Reshaping a minibinder against a bacterial transposase

The surface this binder covers on a bacterial transposase is a patch of helices rich in acidic side chains, bordered by loops carrying serine, threonine and proline. The binder, 93 residues long, lays its first two helices across it.

The target sequence is: MNEKFIEKLYKAIIKDGIDEYKDLLGNTNLEDATDKYWEKSLDLYKSLTADNREKMLKFAELVMIDTISNIFGVLDGSTSLPEESFECKVSINGNSTENELQDTFLAYVEDIAESQQ

The starting binder is: GFEQMENYFADKKLRALQQFRLVKRGEPDKEKGKKSIDKKMKGAERRAKRQYEKFVKKHNLENDEETKKKFEKALKKFMKLLEEMKEELFKND

This is the structural model for those sequences.
Amino acid sequence: MNEKFIEKLYKAIIKDGIDEYKDLLGNTNLEDATDKYWEKSLDLYKSLTADNREKMLKFAELVMIDTISNIFGVLDGSTSLPEESFECKVSINGNSTENELQDTFLAYVEDIAESQQ
Amino acid sequence: GFEQMENYFADKKLRALQQFRLVKRGEPDKEKGKKSIDKKMKGAERRAKRQYEKFVKKHNLENDEETKKKFEKALKKFMKLLEEMKEELFKND
């Protein structure tokens, strides 16, 4: 259950998400950007060589992976938030995840890295 | 060759420090923080063993005693380094 959920989540959020950012960064005119964060990102992207655009997208992917991994760590109870205690119990389709979401996610990330070689 | 496994450990060492610092930022209490890190170390050990099993299956080395001994030595060294990182992180708390 956890493995299939993680696989689907990785594709929907990370894989397809990066593809969407690549398309958006490559096809949006700077003058059409109204959001401050987006405008600066688009300006940077357009100033880069093709190779450095790829590196920028790879760094964004790394940040996505780390962020999702850390969220799972908090939900699993292996990463605490400062100053206040939160106990989380996560179930998928009524089945406990047994606080193994981060470990399962990181194992899947390793599978993806291996397949790209 | 076995260099693939050595590269795996080198990469995970760097990433582990990043994760341990996040744990300490959220749980500065020495006892609780180390407990949390112990959980992450157990996960890292499990994943390393999983990668070894895939490595030996891919290269038909499941019964190669030399490769098994290399892995056991590398894993022991890796886990010791993680333990040292954990202790150093909380040294003055």
């Amino acid at each position: 259950m956890n493995e299939k959920f993680i696989e689907k989540l990785y594709k929907a959020i990370i894989k397809d998400g990066i593809d969407e950012y690549k398309d958006l960064l490559g096809n949006t005119n700077l003058e059409d950007a109204t959001d401050k964060y987006w405008e600066k990102s688009l300006d940077l992207y357009k100033s880069l060589t093709a190779d450095n655009r790829e590196k920028m997208l790879k760094f964004a992917e790394l940040v996505m992976i780390d962020t999702i991994s850390n969220i799972f760590g908090v939900l699993d109870g292996s990463t605490s938030l400062p100053e206040e205690s939160f106990e989380c119990k996560v179930s998928i389709n009524g089945n406990s995840t047994e606080n193994e979401l981060q470990d399962t996610f990181l194992a899947y990330v390793e599978d993806i890295a291996e397949s790209q070689q | 060759g076995f260099e693939q496994m050595e590269n795996y450990f080198a990469d995970k060492k760097l990433r582990a420090l990043q994760q341990f610092r996040l744990v300490k930022r959220g749980e500065p209490d020495k006892e609780k923080g180390k407990k949390s890190i112990d959980k992450k170390m157990k996960g890292a050990e499990r994943r390393a063993k999983r990668q070894y099993e895939k490595f030996v299956k891919k290269h038909n080395l499941e019964n190669d005693e030399e490769t098994k001994k290399k892995f056991e030595k590398a894993l022991k060294k890796f886990m010791k380094l993680l333990e040292e990182m954990k202790e150093e992180l909380f040294k003055n708390d």

All the structures here are computed, and every verdict on binding reflects how a prediction rates the interface, with nothing measured. Each round mutates the binder and compares the variant with the running best, initially the starting design.

Round 1: what happens with L22A in the first helix and K40A, R46H and K54F in the second? Result: predicted affinity falls. Ala40 gives up lysine's hydrogen bonds to the target's Ser78, Thr79 and Gln102, and Ala22 retreats from its Asn70. His46 and Phe54 still touch the target's Asp103 and Glu114, respectively, but without salt bridges. Any of these changes could contribute.

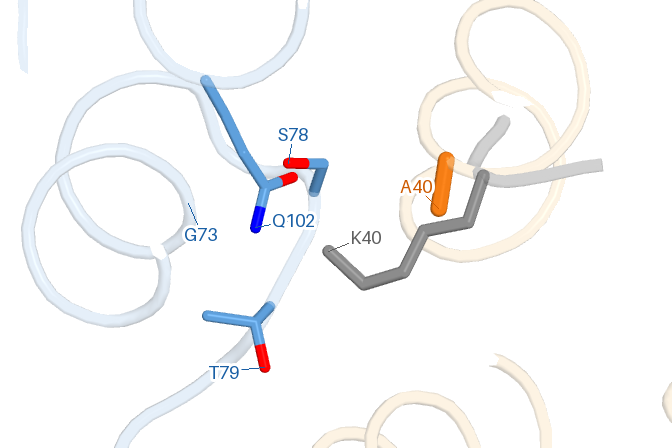
K40A beside the target's Ser78, Thr79 and Gln102, with the old side chain gray, the new one orange and target residues blue. Each close-up shows one of several predicted models, with close polar atoms joined by dashes; a bond that most other predictions lack is treated as absent in the text.

Round 2: how does the binder fare with Y8K, Q19T, V23N and R46N? Result: a large predicted loss. The variant has no reliable placement, so its contacts cannot be read. Tyr8 ordinarily rests against the target's Glu110 and hydrogen-bonds to it. Removing that ring may matter, though it is not tested alone.

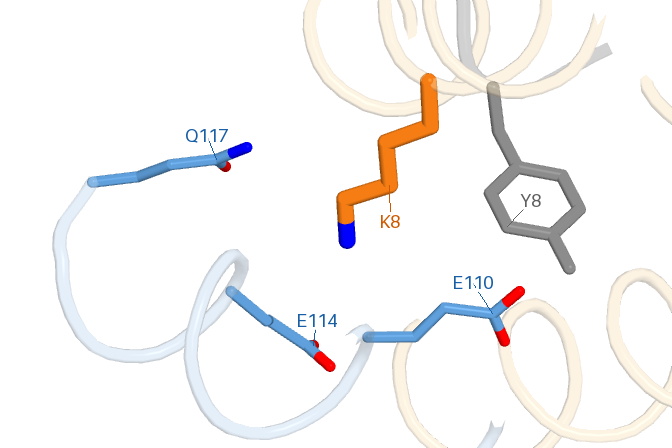
Y8K with the target's Glu110, Glu114 and Gln117.

Round 3: what about R15Q, Q18M, R50F and K54E? Result: the modelled interaction gets weaker, and the binding position becomes uncertain. In the running best, Arg15 pairs with the target's Asp66, Arg50 with its Asp111, and Lys54 with its Asp111 and Glu114. Stripping these positive charges and adding a negative one probably suits the acidic surface poorly.

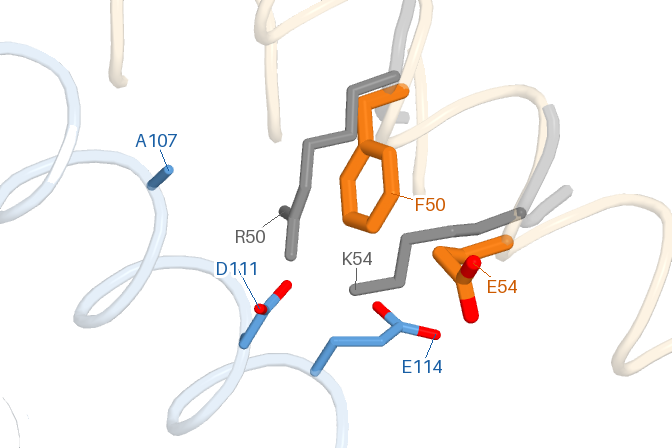
K54E and R50F near the target's Ala107, Asp111 and Glu114.

Round 4: what do Q19A, K40A, R46L and K54E do together? Result: predicted affinity falls sharply, leaving no dependable model of the complex. Gln19 has no steady contact to lose, but the others remove side chains that hold the target's loop and acids. Glu54 may also repel the carboxylates that lysine attracted.

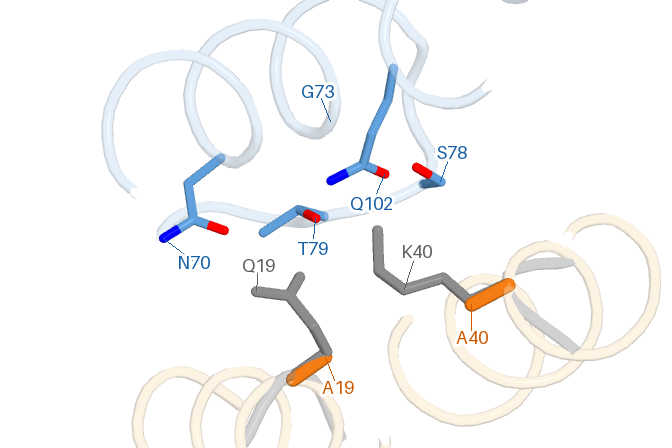
K40A and Q19A, laid onto the earlier design's pose, near the target's Asn70, Ser78, Thr79 and Gln102.

Round 5: what follows from K12E, R15Y, K39E and R46E? Result: the predicted effect is strongly negative, with no settled binding arrangement. Lys12, Arg15 and Arg46 had formed salt bridges to the target's Glu110, Asp66 and Asp103. Replacing basic residues mostly with acids plausibly turns attraction into repulsion, although no single mutation can be blamed.

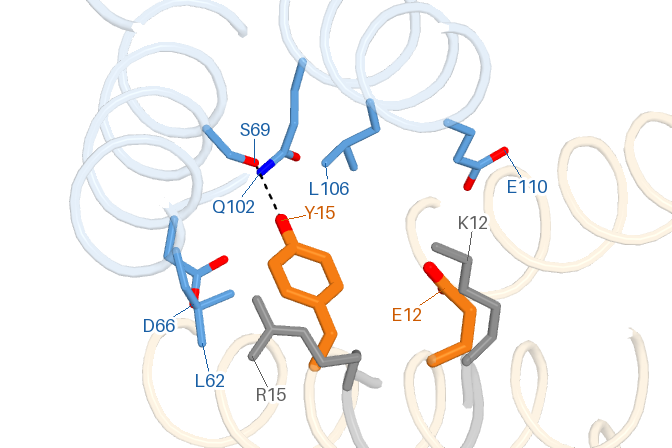
R15Y and K12E with target residues including Asp66, Leu106 and Glu110.

Round 6: what does R15K do alone, in the first helix? Result: predicted affinity is essentially unchanged. Lysine keeps the salt bridge to the target's Asp66, suggesting that either long, positive side chain serves here. The running best keeps arginine.

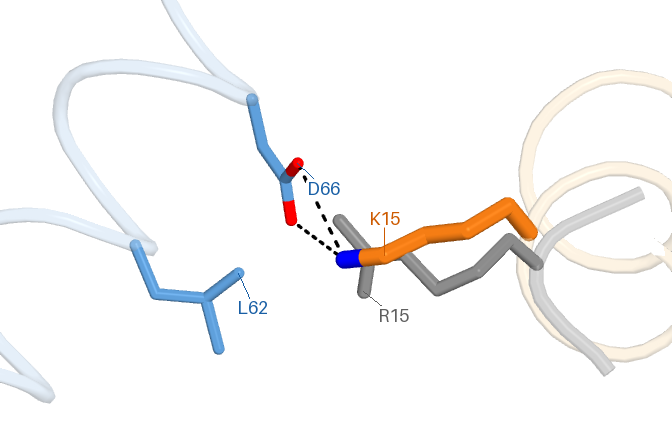
R15K beside the target's Leu62 and Asp66.

Round 7: how do Y8F, R15E, R25E and R50M play out? Result: the modelled interaction gets much weaker, and the binder cannot be placed with confidence. Phe8 lacks the hydroxyl for bonding to the target's Glu110, Met50 cannot form a salt bridge with its Asp111, and Glu15 would face its Asp66 with a like charge. Their individual costs are unknown.

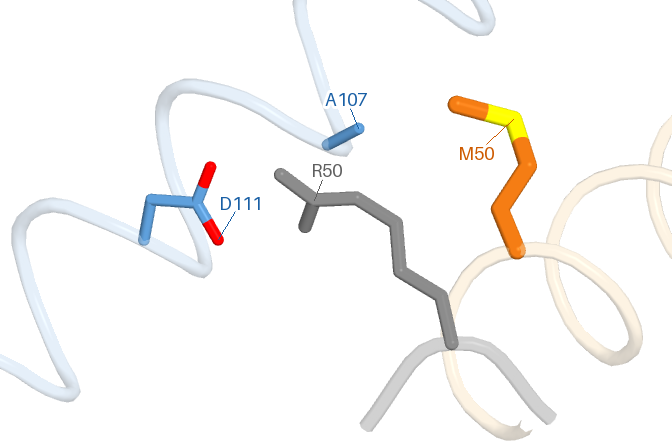
R50M near the target's Ala107 and Asp111.

Round 8: what comes of R46Y, in the second helix? Result: no appreciable predicted change. The salt bridge to the target's Asp103 disappears, and tyrosine finds no lasting partner. That bridge appears dispensable on its own, so its loss is unlikely to be the whole story in earlier rounds. Arg46 stays.

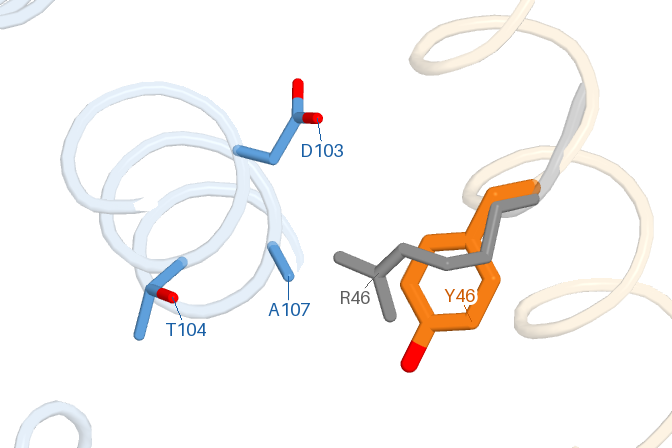
R46Y with the target's Asp103, Thr104 and Ala107.

Round 9: and R25Y, late in the first helix? Result: the predicted effect is neutral. Arginine only grazes the target's Pro82, whereas tyrosine lies against it, as aromatic rings often do with proline. Other contacts shift in both directions, and the mutation is not kept.

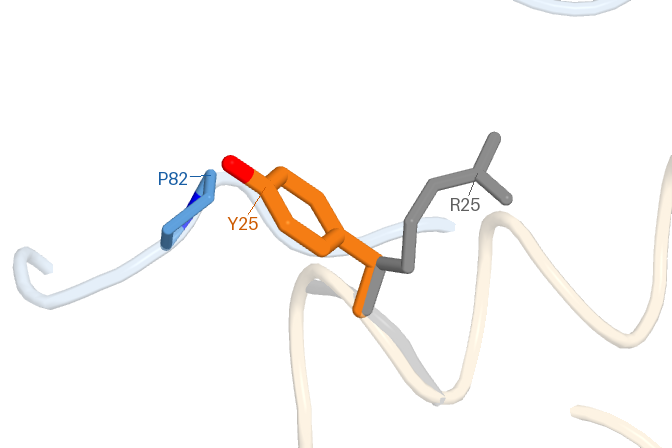
R25Y next to the target's Pro82.

Round 10: what does R50K do in the second helix? Result: predicted affinity holds about level. The shorter lysine merely brushes the target's Ala107 and Asp111, losing the salt bridge, while the binder's Gln51 switches its hydrogen bond from the target's Glu110 to Asp111. That rearrangement may compensate. Arg50 remains.

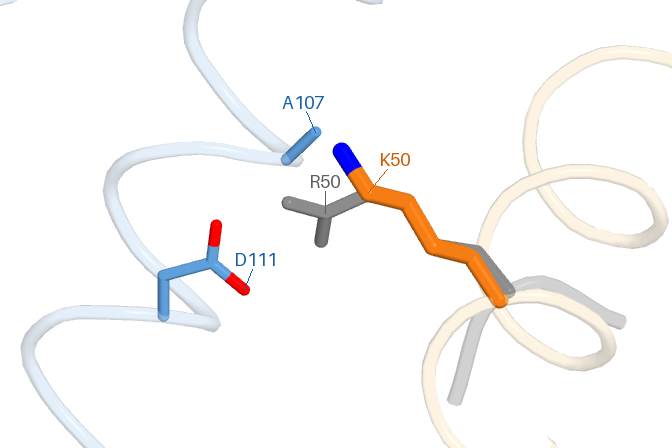
R50K beside the target's Ala107 and Asp111.

Round 11: what happens with R15E, Q18N, V23H and R47N? Result: a steep predicted loss, with no trustworthy bound structure. Arg47 normally bridges the target's Asp103 and Glu110 while lying against its Leu106 and Ala107. Asparagine is short and uncharged, making it an unlikely substitute, but the charge reversal at binder position 15 could also be responsible.

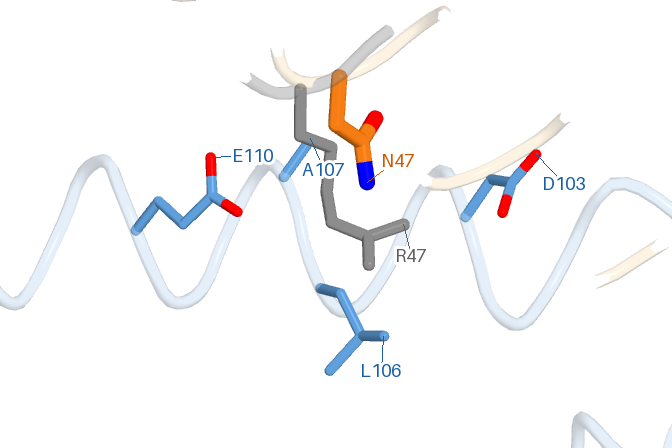
R47N with the target's Asp103, Leu106, Ala107 and Glu110.

Round 12: how about G26W, at the end of the first helix? Result: the predicted effect is negative. Tryptophan presses against the target's Leu81 and Pro82, which glycine scarcely reached, but the binder's Leu22 loses its packing against the target's Thr79. The bulk may disturb the fit, or the helix end may need glycine's flexibility.

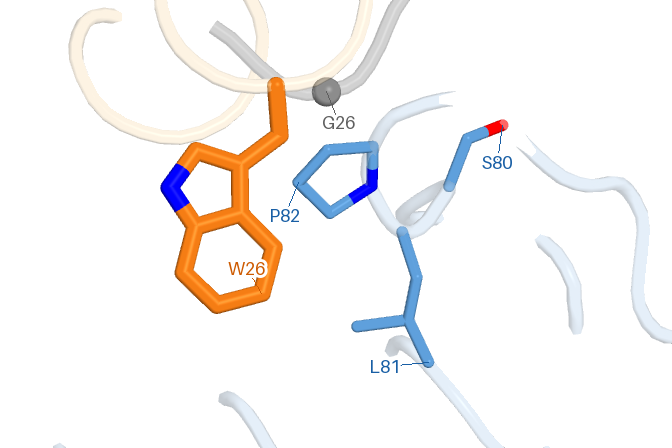
G26W near the target's Ser80, Leu81 and Pro82.

Round 13: what does L22V do, further back along that helix? Result: predicted affinity rises, and this variant becomes the running best. Valine still sits against the target's Asn70 but lets go of its Thr79, and some contacts elsewhere vanish too. The contacts do not explain the gain.

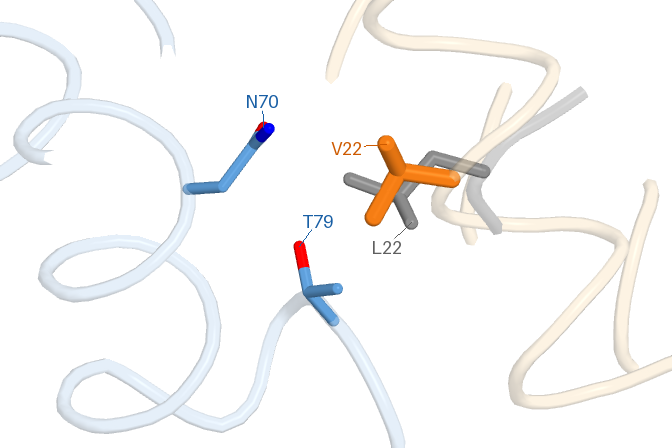
L22V beside the target's Asn70 and Thr79.

Round 14: what is the effect of R47K, in the second helix? Result: the modelled interaction gets far weaker, and no convincing pose remains. The charge is preserved, so charge alone seems insufficient. Arginine's broad, flat guanidinium group probably spans the target's Asp103 and Glu110 in a way that lysine's compact amine cannot.

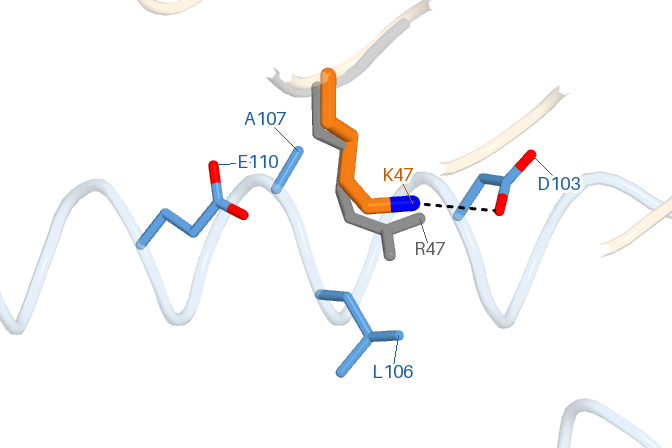
R47K with the target's Asp103, Leu106, Ala107 and Glu110.

Round 15: what do Q4R, Q19M, S36Y and Q51R bring? Result: a predicted gain, and all four carry forward. Gln19, which in the Val22 design hydrogen-bonds to the target's Gln102, becomes a methionine nestled against its Leu106, a natural hydrophobic pairing. Tyr36 and Arg51 turn glancing contacts into packing against the target's Ser78 and Glu114, while Arg4 just reaches its Gln117. Better packing and added positive charge may both help, but the credit belongs to the set.

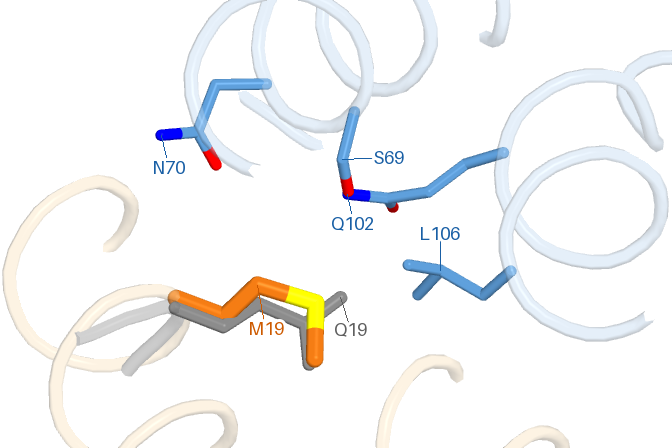
Q19M among the target's Ser69, Asn70, Gln102 and Leu106.

Round 16: what does K39E do alone, in the second helix? Result: little predicted difference. Glutamate loses lysine's hydrogen bond to the backbone of the target's Asn99 and most of its contact with the target's Ser78. Lys39 had no salt bridge, which may be why reversing its charge is tolerated. The lysine is retained.

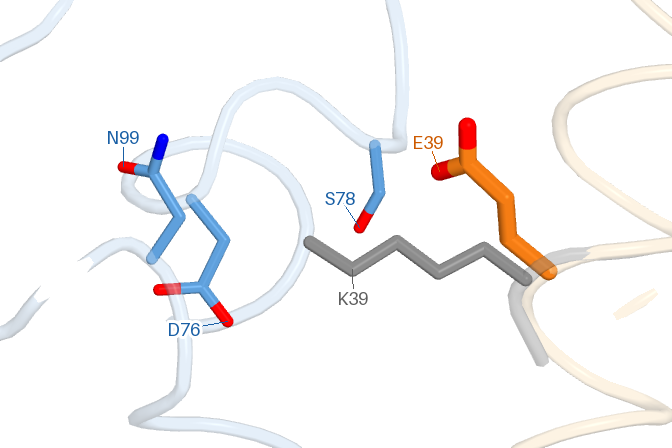
K39E near the target's Asp76, Ser78 and Asn99.

Round 17: what about Y36S, restoring the original serine? Result: predicted affinity stays much the same. Packing against the target's Ser78 fades and the binder's Met19 leaves the target's Leu106, while Arg51 gains a salt bridge to the target's Asp111. Tyrosine thus seems unnecessary for the predicted gain of round 15, though it stays in the running best.

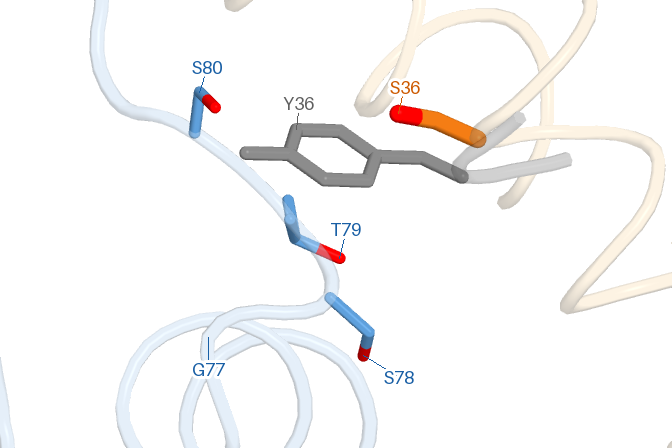
Y36S along the target's loop from Gly77 to Ser80.

Round 18: what comes of E27K, in the loop after the first helix? Result: the predicted effect is positive, and the mutation is kept. Glutamate skims the target's Ser80, and lysine only skims its Pro82. The binder's Tyr36 gains packing against the target's Ser80, while Lys39 and Lys40 lose some of theirs. With so little direct contact, a better overall charge match to the acidic target is a plausible reason.

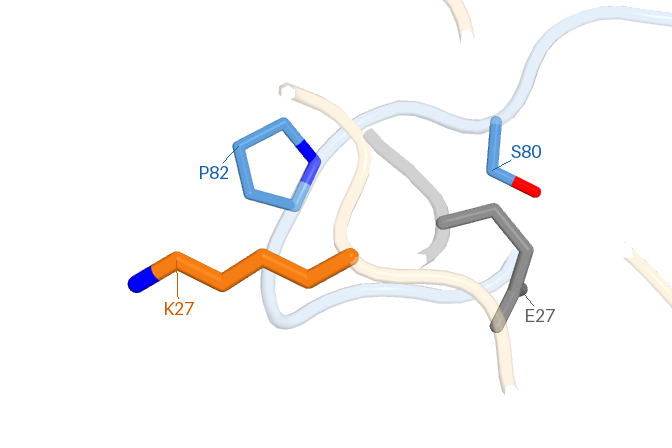
E27K near the target's Ser80 and Pro82.

That variant is the best overall. It carries Q4R, Q19M, L22V, E27K, S36Y and Q51R, has a confidently modelled interface, and is predicted to bind far better than the start.

Its sequence is: GFERMENYFADKKLRALQMFRVVKRGKPDKEKGKKYIDKKMKGAERRAKRRYEKFVKKHNLENDEETKKKFEKALKKFMKLLEEMKEELFKND

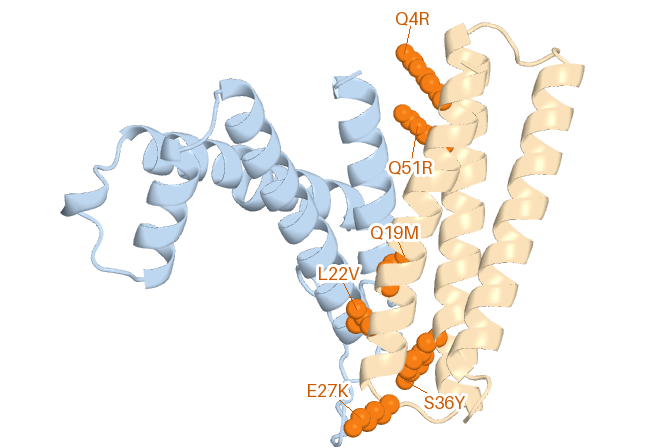
The final complex, with the target pale blue, the binder pale orange and side chains that differ from the start as orange spheres.

The predictions favor a positively charged binder face, anchored by arginine at position 47 between the target's Asp103 and Glu110. Around it, the binder's Tyr8 and Lys12 meet the target's Glu110, arginine or lysine at position 15 meets its Asp66, and Arg50, Lys54 and Lys58 line its Asp111 and Glu114. The binder's Lys40 supplies hydrogen bonds to the target's Ser78, Thr79 and Gln102. Several of these roles rest on contacts or combined mutations alone.

The predictions also favor valine over leucine at binder position 22, lysine over glutamate at 27, and a set of changes that includes Met19 against the target's Leu106 and Arg51 against its Glu114. Binder positions 25, 36, 39 and 46 each tolerate a very different side chain. They argue against replacing Arg47, even with lysine, putting tryptophan at position 26, or removing several positive charges at once, especially when acids take their place opposite the target's own.